Biochemist: What surface does the binder cover on this YCII-related domain-containing protein from a Gammaproteobacteria bacterium? The binder is a 94-residue minibinder, and these are the sequences.

Target: MFVIELIYKASLEDIDAHMGAHVRFLNKYYAAGNFLVSGRKIPREGGIILSVGKNLEEIEAIVLEDPFCKHGLADFRIQALSRLPRGS

Starting binder: DLEEKLIELLEEEDEEFKRLIQVVLIIAGVLEEILKNKDEKLAKEAYEVLNDIKNELKQYPDYEIVKAAIDFIDEIIKEMKKKGINFDDFDDDQ

Backbone model:
């Protein structure tokens, strides 16, 4: 499980101008079964996408397809959620 | 309101902690839709993510905001169970 953070580095006007393409990207990976939920950060300085994938490299490749990343409108950070060992 | 308090306190924490709290807030925002649609697959994924985040938060020092975040996660999970989402196959220790 991975948390994808987008950090906007462009005006919200520029972000909104590319929102349609970004939503199409989101829908592609919702349909593929990778993306589970996504939303805007509070305050609106970026976005969060929750995704499954085989490994970090797959998630990085997916994120690079985001129009916000392609057009230099956002940086991204990826955090793998660790699962604590259980006494199972 | 616990959610509103968490939002106010986010400005004072490190980036990794803030990212985890943002995920929790997003899940809380879609919770009603998950429950209304009885989407058990998405509810299972949300439950697993919330538990993973709670376990991450337990590794932080006992800050007030960390405790508030754990309590908020527990409240979300409790509401999911109360609304009849079946977690029998998920067990608390997953």
């Amino acid at each position: 499980m991975f948390v994808i953070e987008l950090i906007y580095k462009a005006s919200l006007e520029d972000i909104d101008a590319h929102m349609g393409a970004h939503v199409r990207f989101l829908n592609k990976y919702y349909a593929a079964g990778n993306f589970l939920v996504s939303g805007r950060k509070i305050p609106r300085e970026g976005g969060i996408i929750l995704s499954v994938g085989k490994n970090l490299e797959e998630i990085e490749a997916i994120v690079l397809e985001d129009p916000f990343c392609k057009h230099g409108l956002a940086d991204f950070r990826i955090q793998a959620l660790s699962r604590l060992p259980r006494g199972s | 309101d616990l959610e509103e308090k968490l939002i106010e306190l986010l400005e004072e924490e490190d980036e990794e902690f803030k990212r985890l709290i943002q995920v929790v807030l997003i899940i809380a925002g879609v919770l009603e839709e998950i429950l209304k649609n009885k989407d058990e697959k998405l509810a299972k994924e949300a439950y697993e993510v919330l538990n993973d985040i709670k376990n991450e938060l337990k590794q932080y020092p006992d800050y007030e905001i960390v405790k508030a975040a754990i309590d908020f996660i527990d409240e979300i999970i409790k509401e999911m169970k109360k609304k009849g989402i079946n977690f029998d196959d998920f067990d608390d220790d997953q």

Structural biologist: Two binder helices lie across a face made mostly of strands. It includes the target's hydrophobic M1, V3, L36, I48 and L50, the polar E5 and Q79, and a loop carrying K41 and I42. All structures and binding effects here come from a prediction model, not from laboratory measurement.

Biochemist: What happens with Q to S at position 22 and N to D at 55?

Structural biologist: Computed binding goes down sharply. Binder Q22, in the first helix, normally rests against target K41 and I48 and hydrogen-bonds to the I42 backbone, while N55 only grazes the target. Serine may be too short, but the mutant has no reliable pose to check.

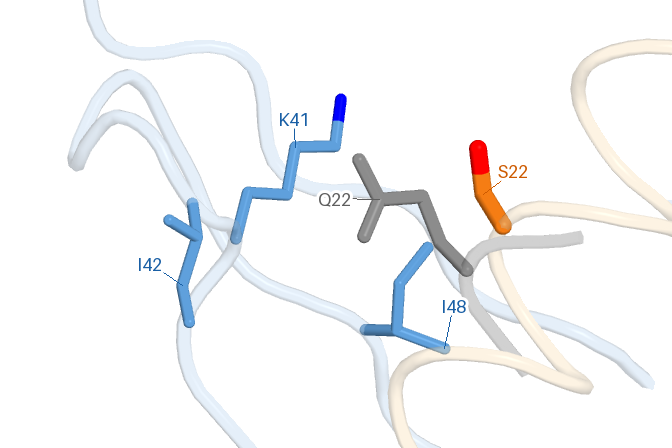
Q to S at position 22 near target K41, I42 and I48, with the old side chain gray, the new one orange and target residues blue. Each close-up shows one of several predicted models, with close polar atoms joined by dashes; the description keeps to bonds found in a majority of the models.

Biochemist: And V to L at 49 with E to I at 56, in the second helix?

Structural biologist: That is predicted to be neutral, so the starting design remains the incumbent. Leucine keeps valine's hydrophobic contacts with target M1 and L50. The pose shifts, and I56 cannot make the glutamate's hydrogen bond to target S82, suggesting that bond is dispensable.

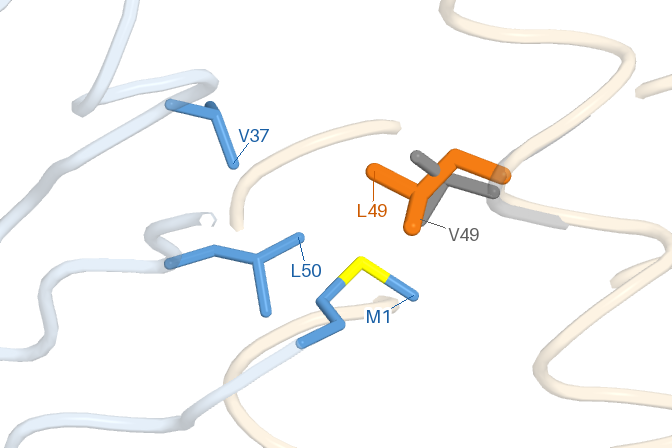
V to L at position 49 near target M1, V37 and L50, with the old binder overlaid on the new pose.

Biochemist: What about Q to M at 22 and E to Y at 45?

Structural biologist: This mutant is far less likely to bind, by the model. Methionine lacks Q22's hydrogen-bonding amide, and tyrosine adds bulk where E45 meets target L36. The pose is uncertain, and either replacement could be responsible.

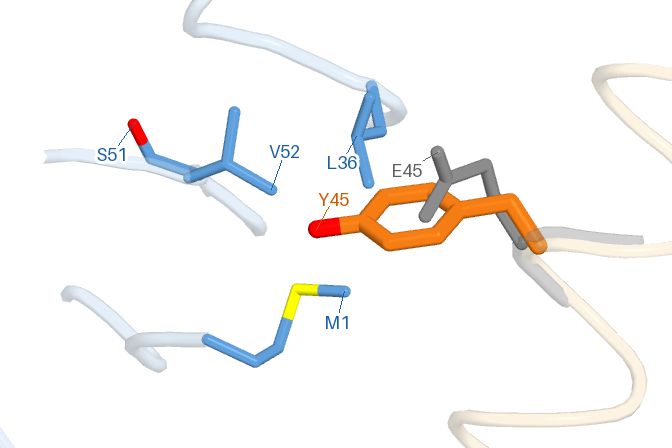
E to Y at position 45 near target M1, L36 and V52, overlaid on the earlier design's pose.

Biochemist: Q to E at 22, with E to H at 48?

Structural biologist: Predicted affinity decreases, and no clear pose emerges. Binder E48 has no lasting target contact, so I suspect position 22. Glutamate keeps glutamine's shape but cannot donate a hydrogen bond to a backbone carbonyl.

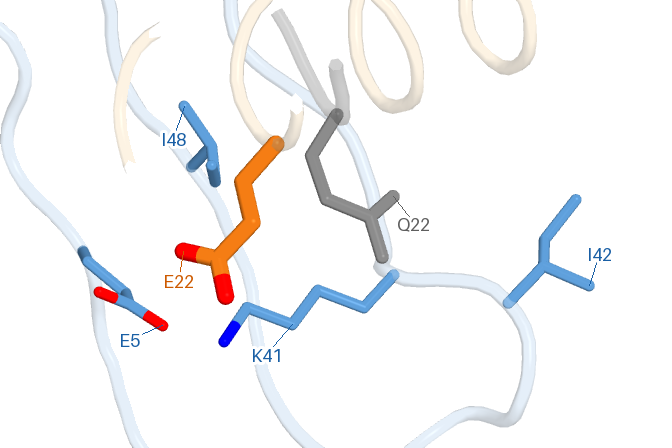
Q to E at position 22 near target K41, I42 and I48.

Biochemist: How about L to F at 20 and I to T at 26?

Structural biologist: The pair is predicted to destabilize the complex, leaving its geometry unresolved. Binder L20 just brushes target Q79 and L81, whereas I26 sits against G39 and I48. A hydroxyl may suit that nonpolar spot poorly, though the phenylalanine could also contribute.

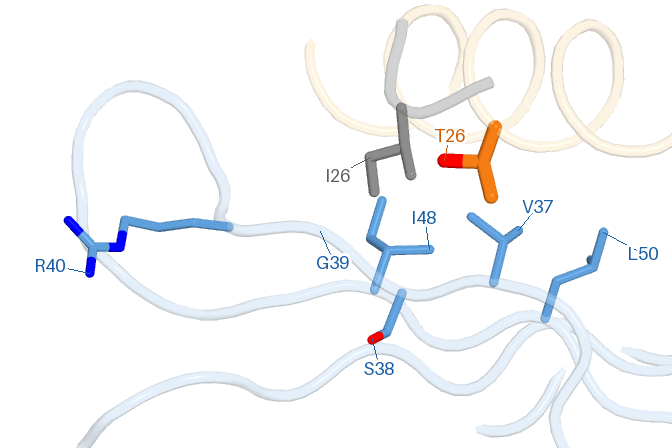
I to T at position 26 near target G39, I48 and L50.

Biochemist: R to K at 19, plus E to A at 56?

Structural biologist: Computed binding goes down. Binder R19 lies against target V3, forms a salt bridge with E5 and hydrogen-bonds to Q79. Lysine keeps the charge but perhaps not that network, and alanine gives up the bond to target S82. The model cannot place this mutant with confidence.

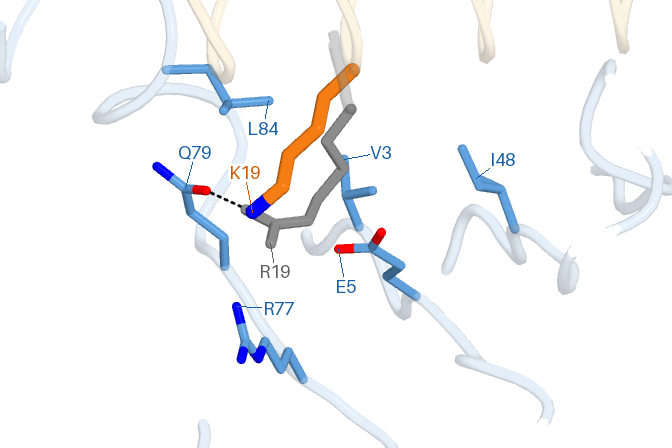
R to K at position 19 near target V3, E5 and Q79.

Biochemist: What does L to Y at 20 do alone?

Structural biologist: Predicted affinity is essentially unchanged. Leucine skims target Q79 and L81, and tyrosine skims only L81. Binder E15 loses an unfavorable approach to target E5, but R19 also loses packing there. The incumbent stays.

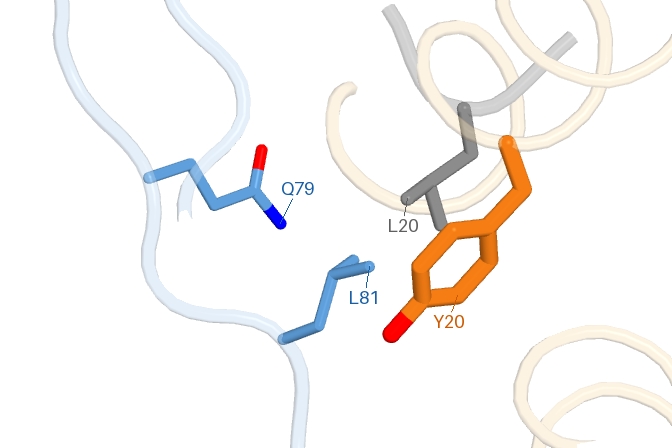
L to Y at position 20 near target Q79 and L81.

Biochemist: And I to M at 7 with R to Q at 19?

Structural biologist: These are predicted to be deleterious, with no dependable pose. Binder I7, in a loop, touches target I42, and methionine might disturb that. Glutamine cannot form R19's salt bridge with target E5. Together with the lysine mutant, this hints that arginine's reach and charged head both matter.

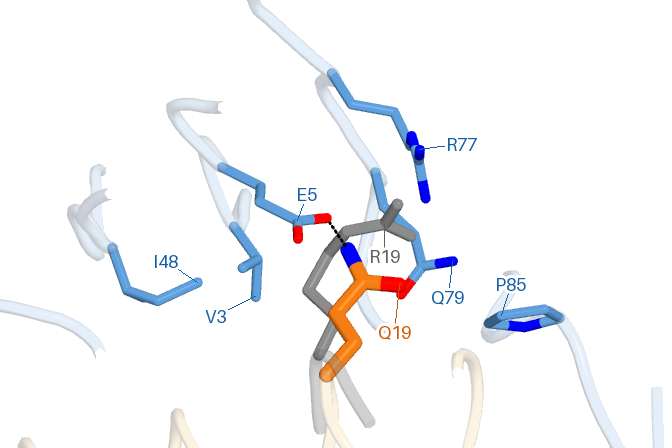
R to Q at position 19 near target V3, E5 and Q79.

Biochemist: V to N at 49 and D to E at 52?

Structural biologist: The mutant is less likely to bind, by the model. Asparagine puts a polar amide where valine meets target M1 and L50, and glutamate lengthens the side chain that pairs with target R83. Either could hurt, and the placement is too uncertain to say which.

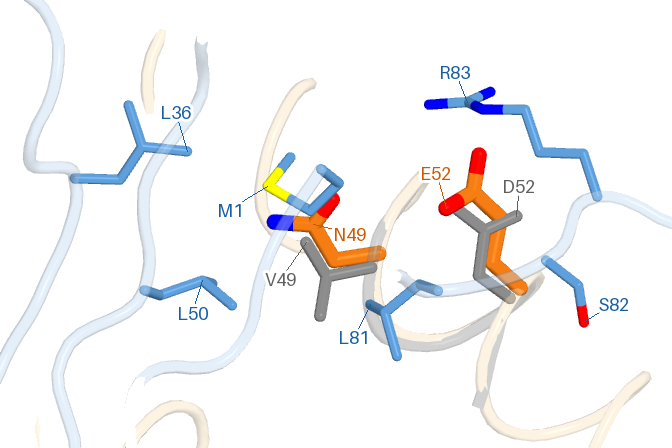
V to N at position 49 and D to E at 52 near target M1, L50 and R83, overlaid on the earlier design's pose.

Biochemist: What about E to Y at 16 and E to T at 56?

Structural biologist: Predicted affinity decreases, again without a trustworthy pose. Binder E16 is only in glancing contact with target Q79, and E56's bond to S82 already looks dispensable. The contacts don't explain this result.

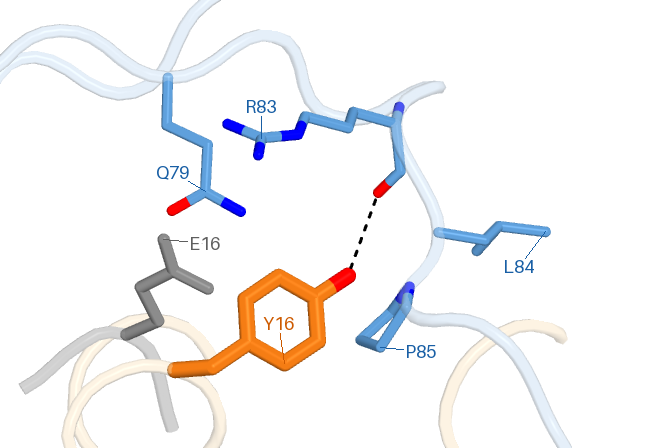
E to Y at position 16 near target Q79, R83 and L84.

Biochemist: I to V at 26, with E to R at 56?

Structural biologist: This is predicted to stabilize the complex, and it becomes the incumbent. Valine keeps target G39 and I48 and adds S38. R56 trades the S82 bond for one to the target's A80 backbone and lies along L81. Binder V23 gains target I48, binder I27 gains L50, and binder E16 bonds to Q79. The smaller valine may let the helix settle closer, but the replacements share the credit.

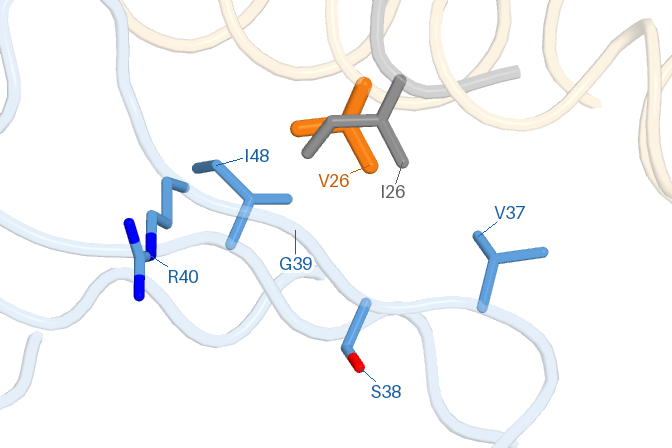
I to V at position 26 near target S38, G39 and I48.

Biochemist: On that background, Q to D at 22 and V to L at 49?

Structural biologist: Computed binding goes down steeply, and the pose is undetermined. L49 is tolerated against target M1 and L50 in an earlier mutant, so suspicion falls on aspartate, which lacks Q22's length and hydrogen-bond donor.

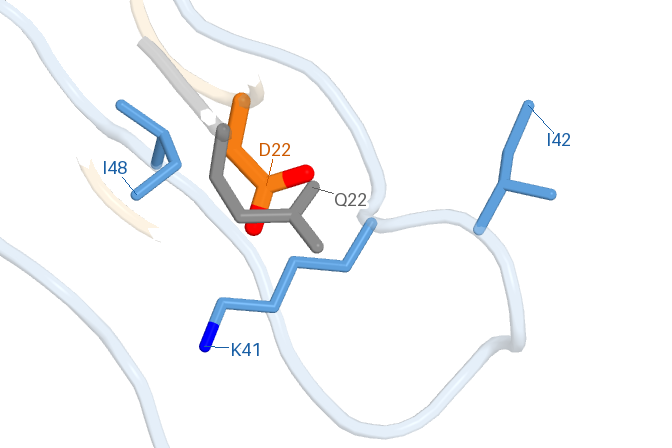
Q to D at position 22 near target K41, I42 and I48.

Biochemist: L to Y at 20 again, now with Q to E at 59?

Structural biologist: Predicted affinity increases, and both replacements join the incumbent. Where leucine only grazes, Y20 now hydrogen-bonds to target Q79, while binder E16 loses its bond there. Binder D52 gains a bond to the target's S82 backbone. Position 59 has no stable contact either way. Since tyrosine alone is neutral on the starting design, the gain may depend on the new background or on E59.

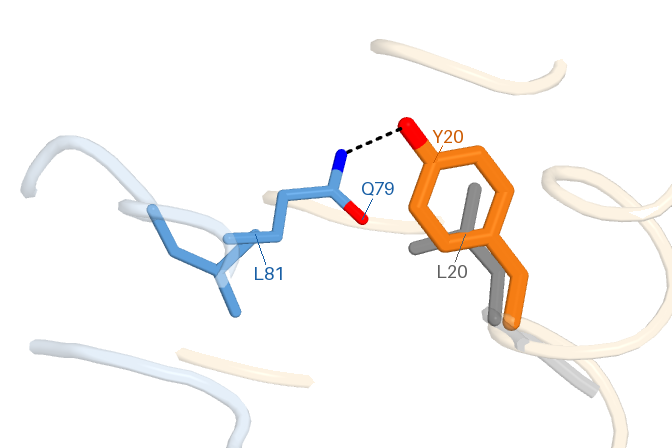
L to Y at position 20 near target Q79 and L81.

Biochemist: What about E to T at 48 and D to S at 52?

Structural biologist: That mutant is predicted to be deleterious. Binder D52 touches target L81 and bonds to the S82 backbone, whereas serine bonds to the L81 backbone instead. T48 loses a faint contact with target R83, the pose shifts, and binder L42 leaves target V37. Removing acids near R83 may also cost some attraction.

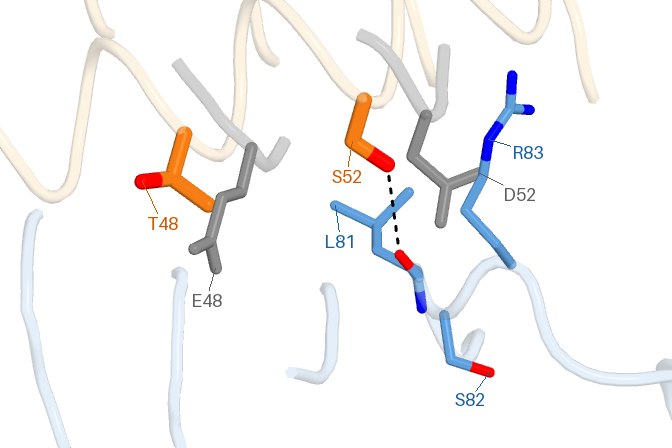
D to S at position 52 and E to T at 48 near target L81, S82 and R83.

Biochemist: And A to L at 46?

Structural biologist: Computed binding goes up, giving a new incumbent. Alanine, in the second helix, makes no persistent target contact, but leucine reaches target V37, plausibly filling a hydrophobic gap. Binder R19 also gains packing against target Q79. Here a single replacement accounts for the gain.

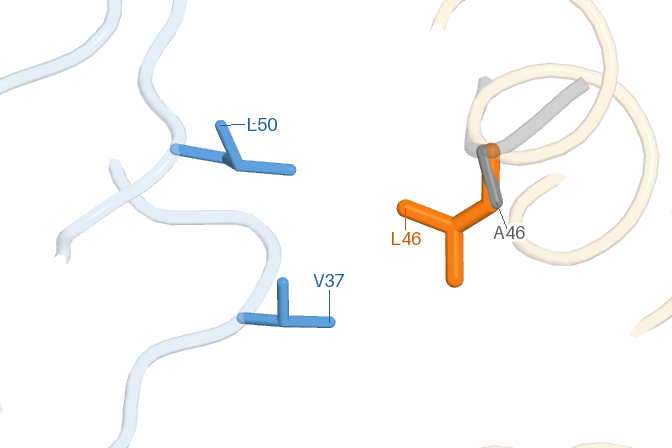
A to L at position 46 near target V37 and L50.

Biochemist: E to K at 45?

Structural biologist: The charge reversal is predicted to be neutral and is not kept. Both side chains lean on target L36, so their carbon stems probably matter more than their tips.

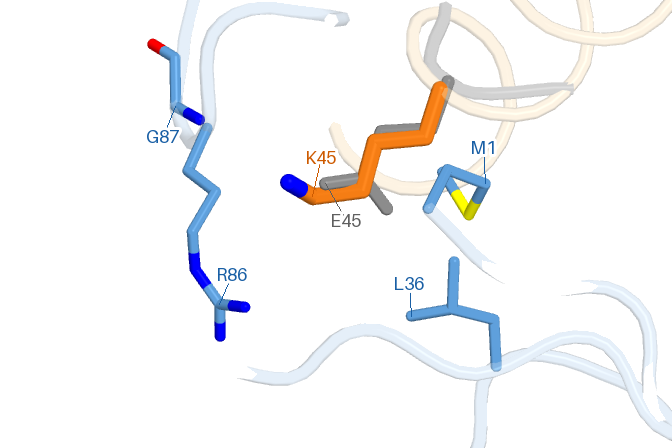
E to K at position 45 near target M1, L36 and R86.

Biochemist: How about L to G at 6, L to R at 25 and E to Q at 45?

Structural biologist: This mutant is more likely to bind, by the model, and replaces the incumbent. L25 has no regular target contact, but R25 reaches from the first helix to lie against target I42 and hydrogen-bond to its backbone. Binder I7 loses I42, and R19 loses its packing on Q79. Q45 still touches target L36, and position 6 stays clear of the target. R25 is the likeliest contributor, though it is not isolated.

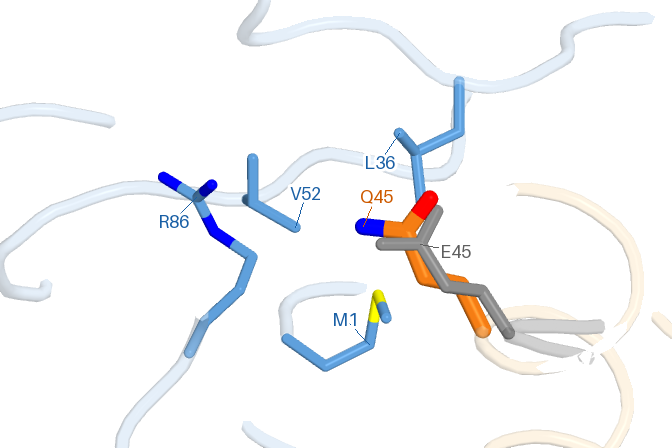
E to Q at position 45 near target M1, L36 and V52.

Biochemist: Which design is best overall?

Structural biologist: That last mutant, whose predicted binding is far better than the starting design's. It carries G6, Y20, R25, V26, Q45, L46, R56 and E59.

Final binder: DLEEKGIELLEEEDEEFKRYIQVVRVIAGVLEEILKNKDEKLAKQLYEVLNDIKNRLKEYPDYEIVKAAIDFIDEIIKEMKKKGINFDDFDDDQ

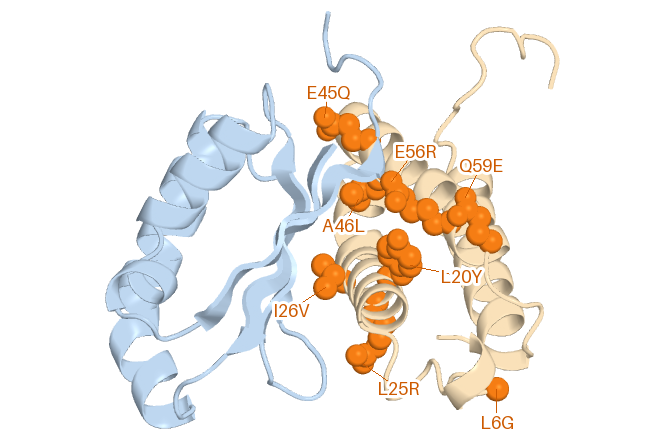
The final complex, with the target pale blue, the binder pale orange and side chains that differ from the start as orange spheres.

Biochemist: So what does this target want from a binder?

Structural biologist: The predictions favor a hydrophobic center with polar anchors around it. Binder V23, V26, I27 and V49 cover the patch around target V3, G39, I48 and L50, while leucine at 46 reaches V37. Around them, binder R19 pairs with target E5, Y20 bonds to Q79, Q22 and R25 hold the I42 backbone, and D52 and R56 bond to the backbone at S82 and A80. Position 45 accepts either charge against target L36.

The predictions argue against replacing binder Q22 above all, and also against changing R19 or D52, or putting polar side chains at 26 or 49. Each of those warnings comes from paired replacements, so it remains an inference.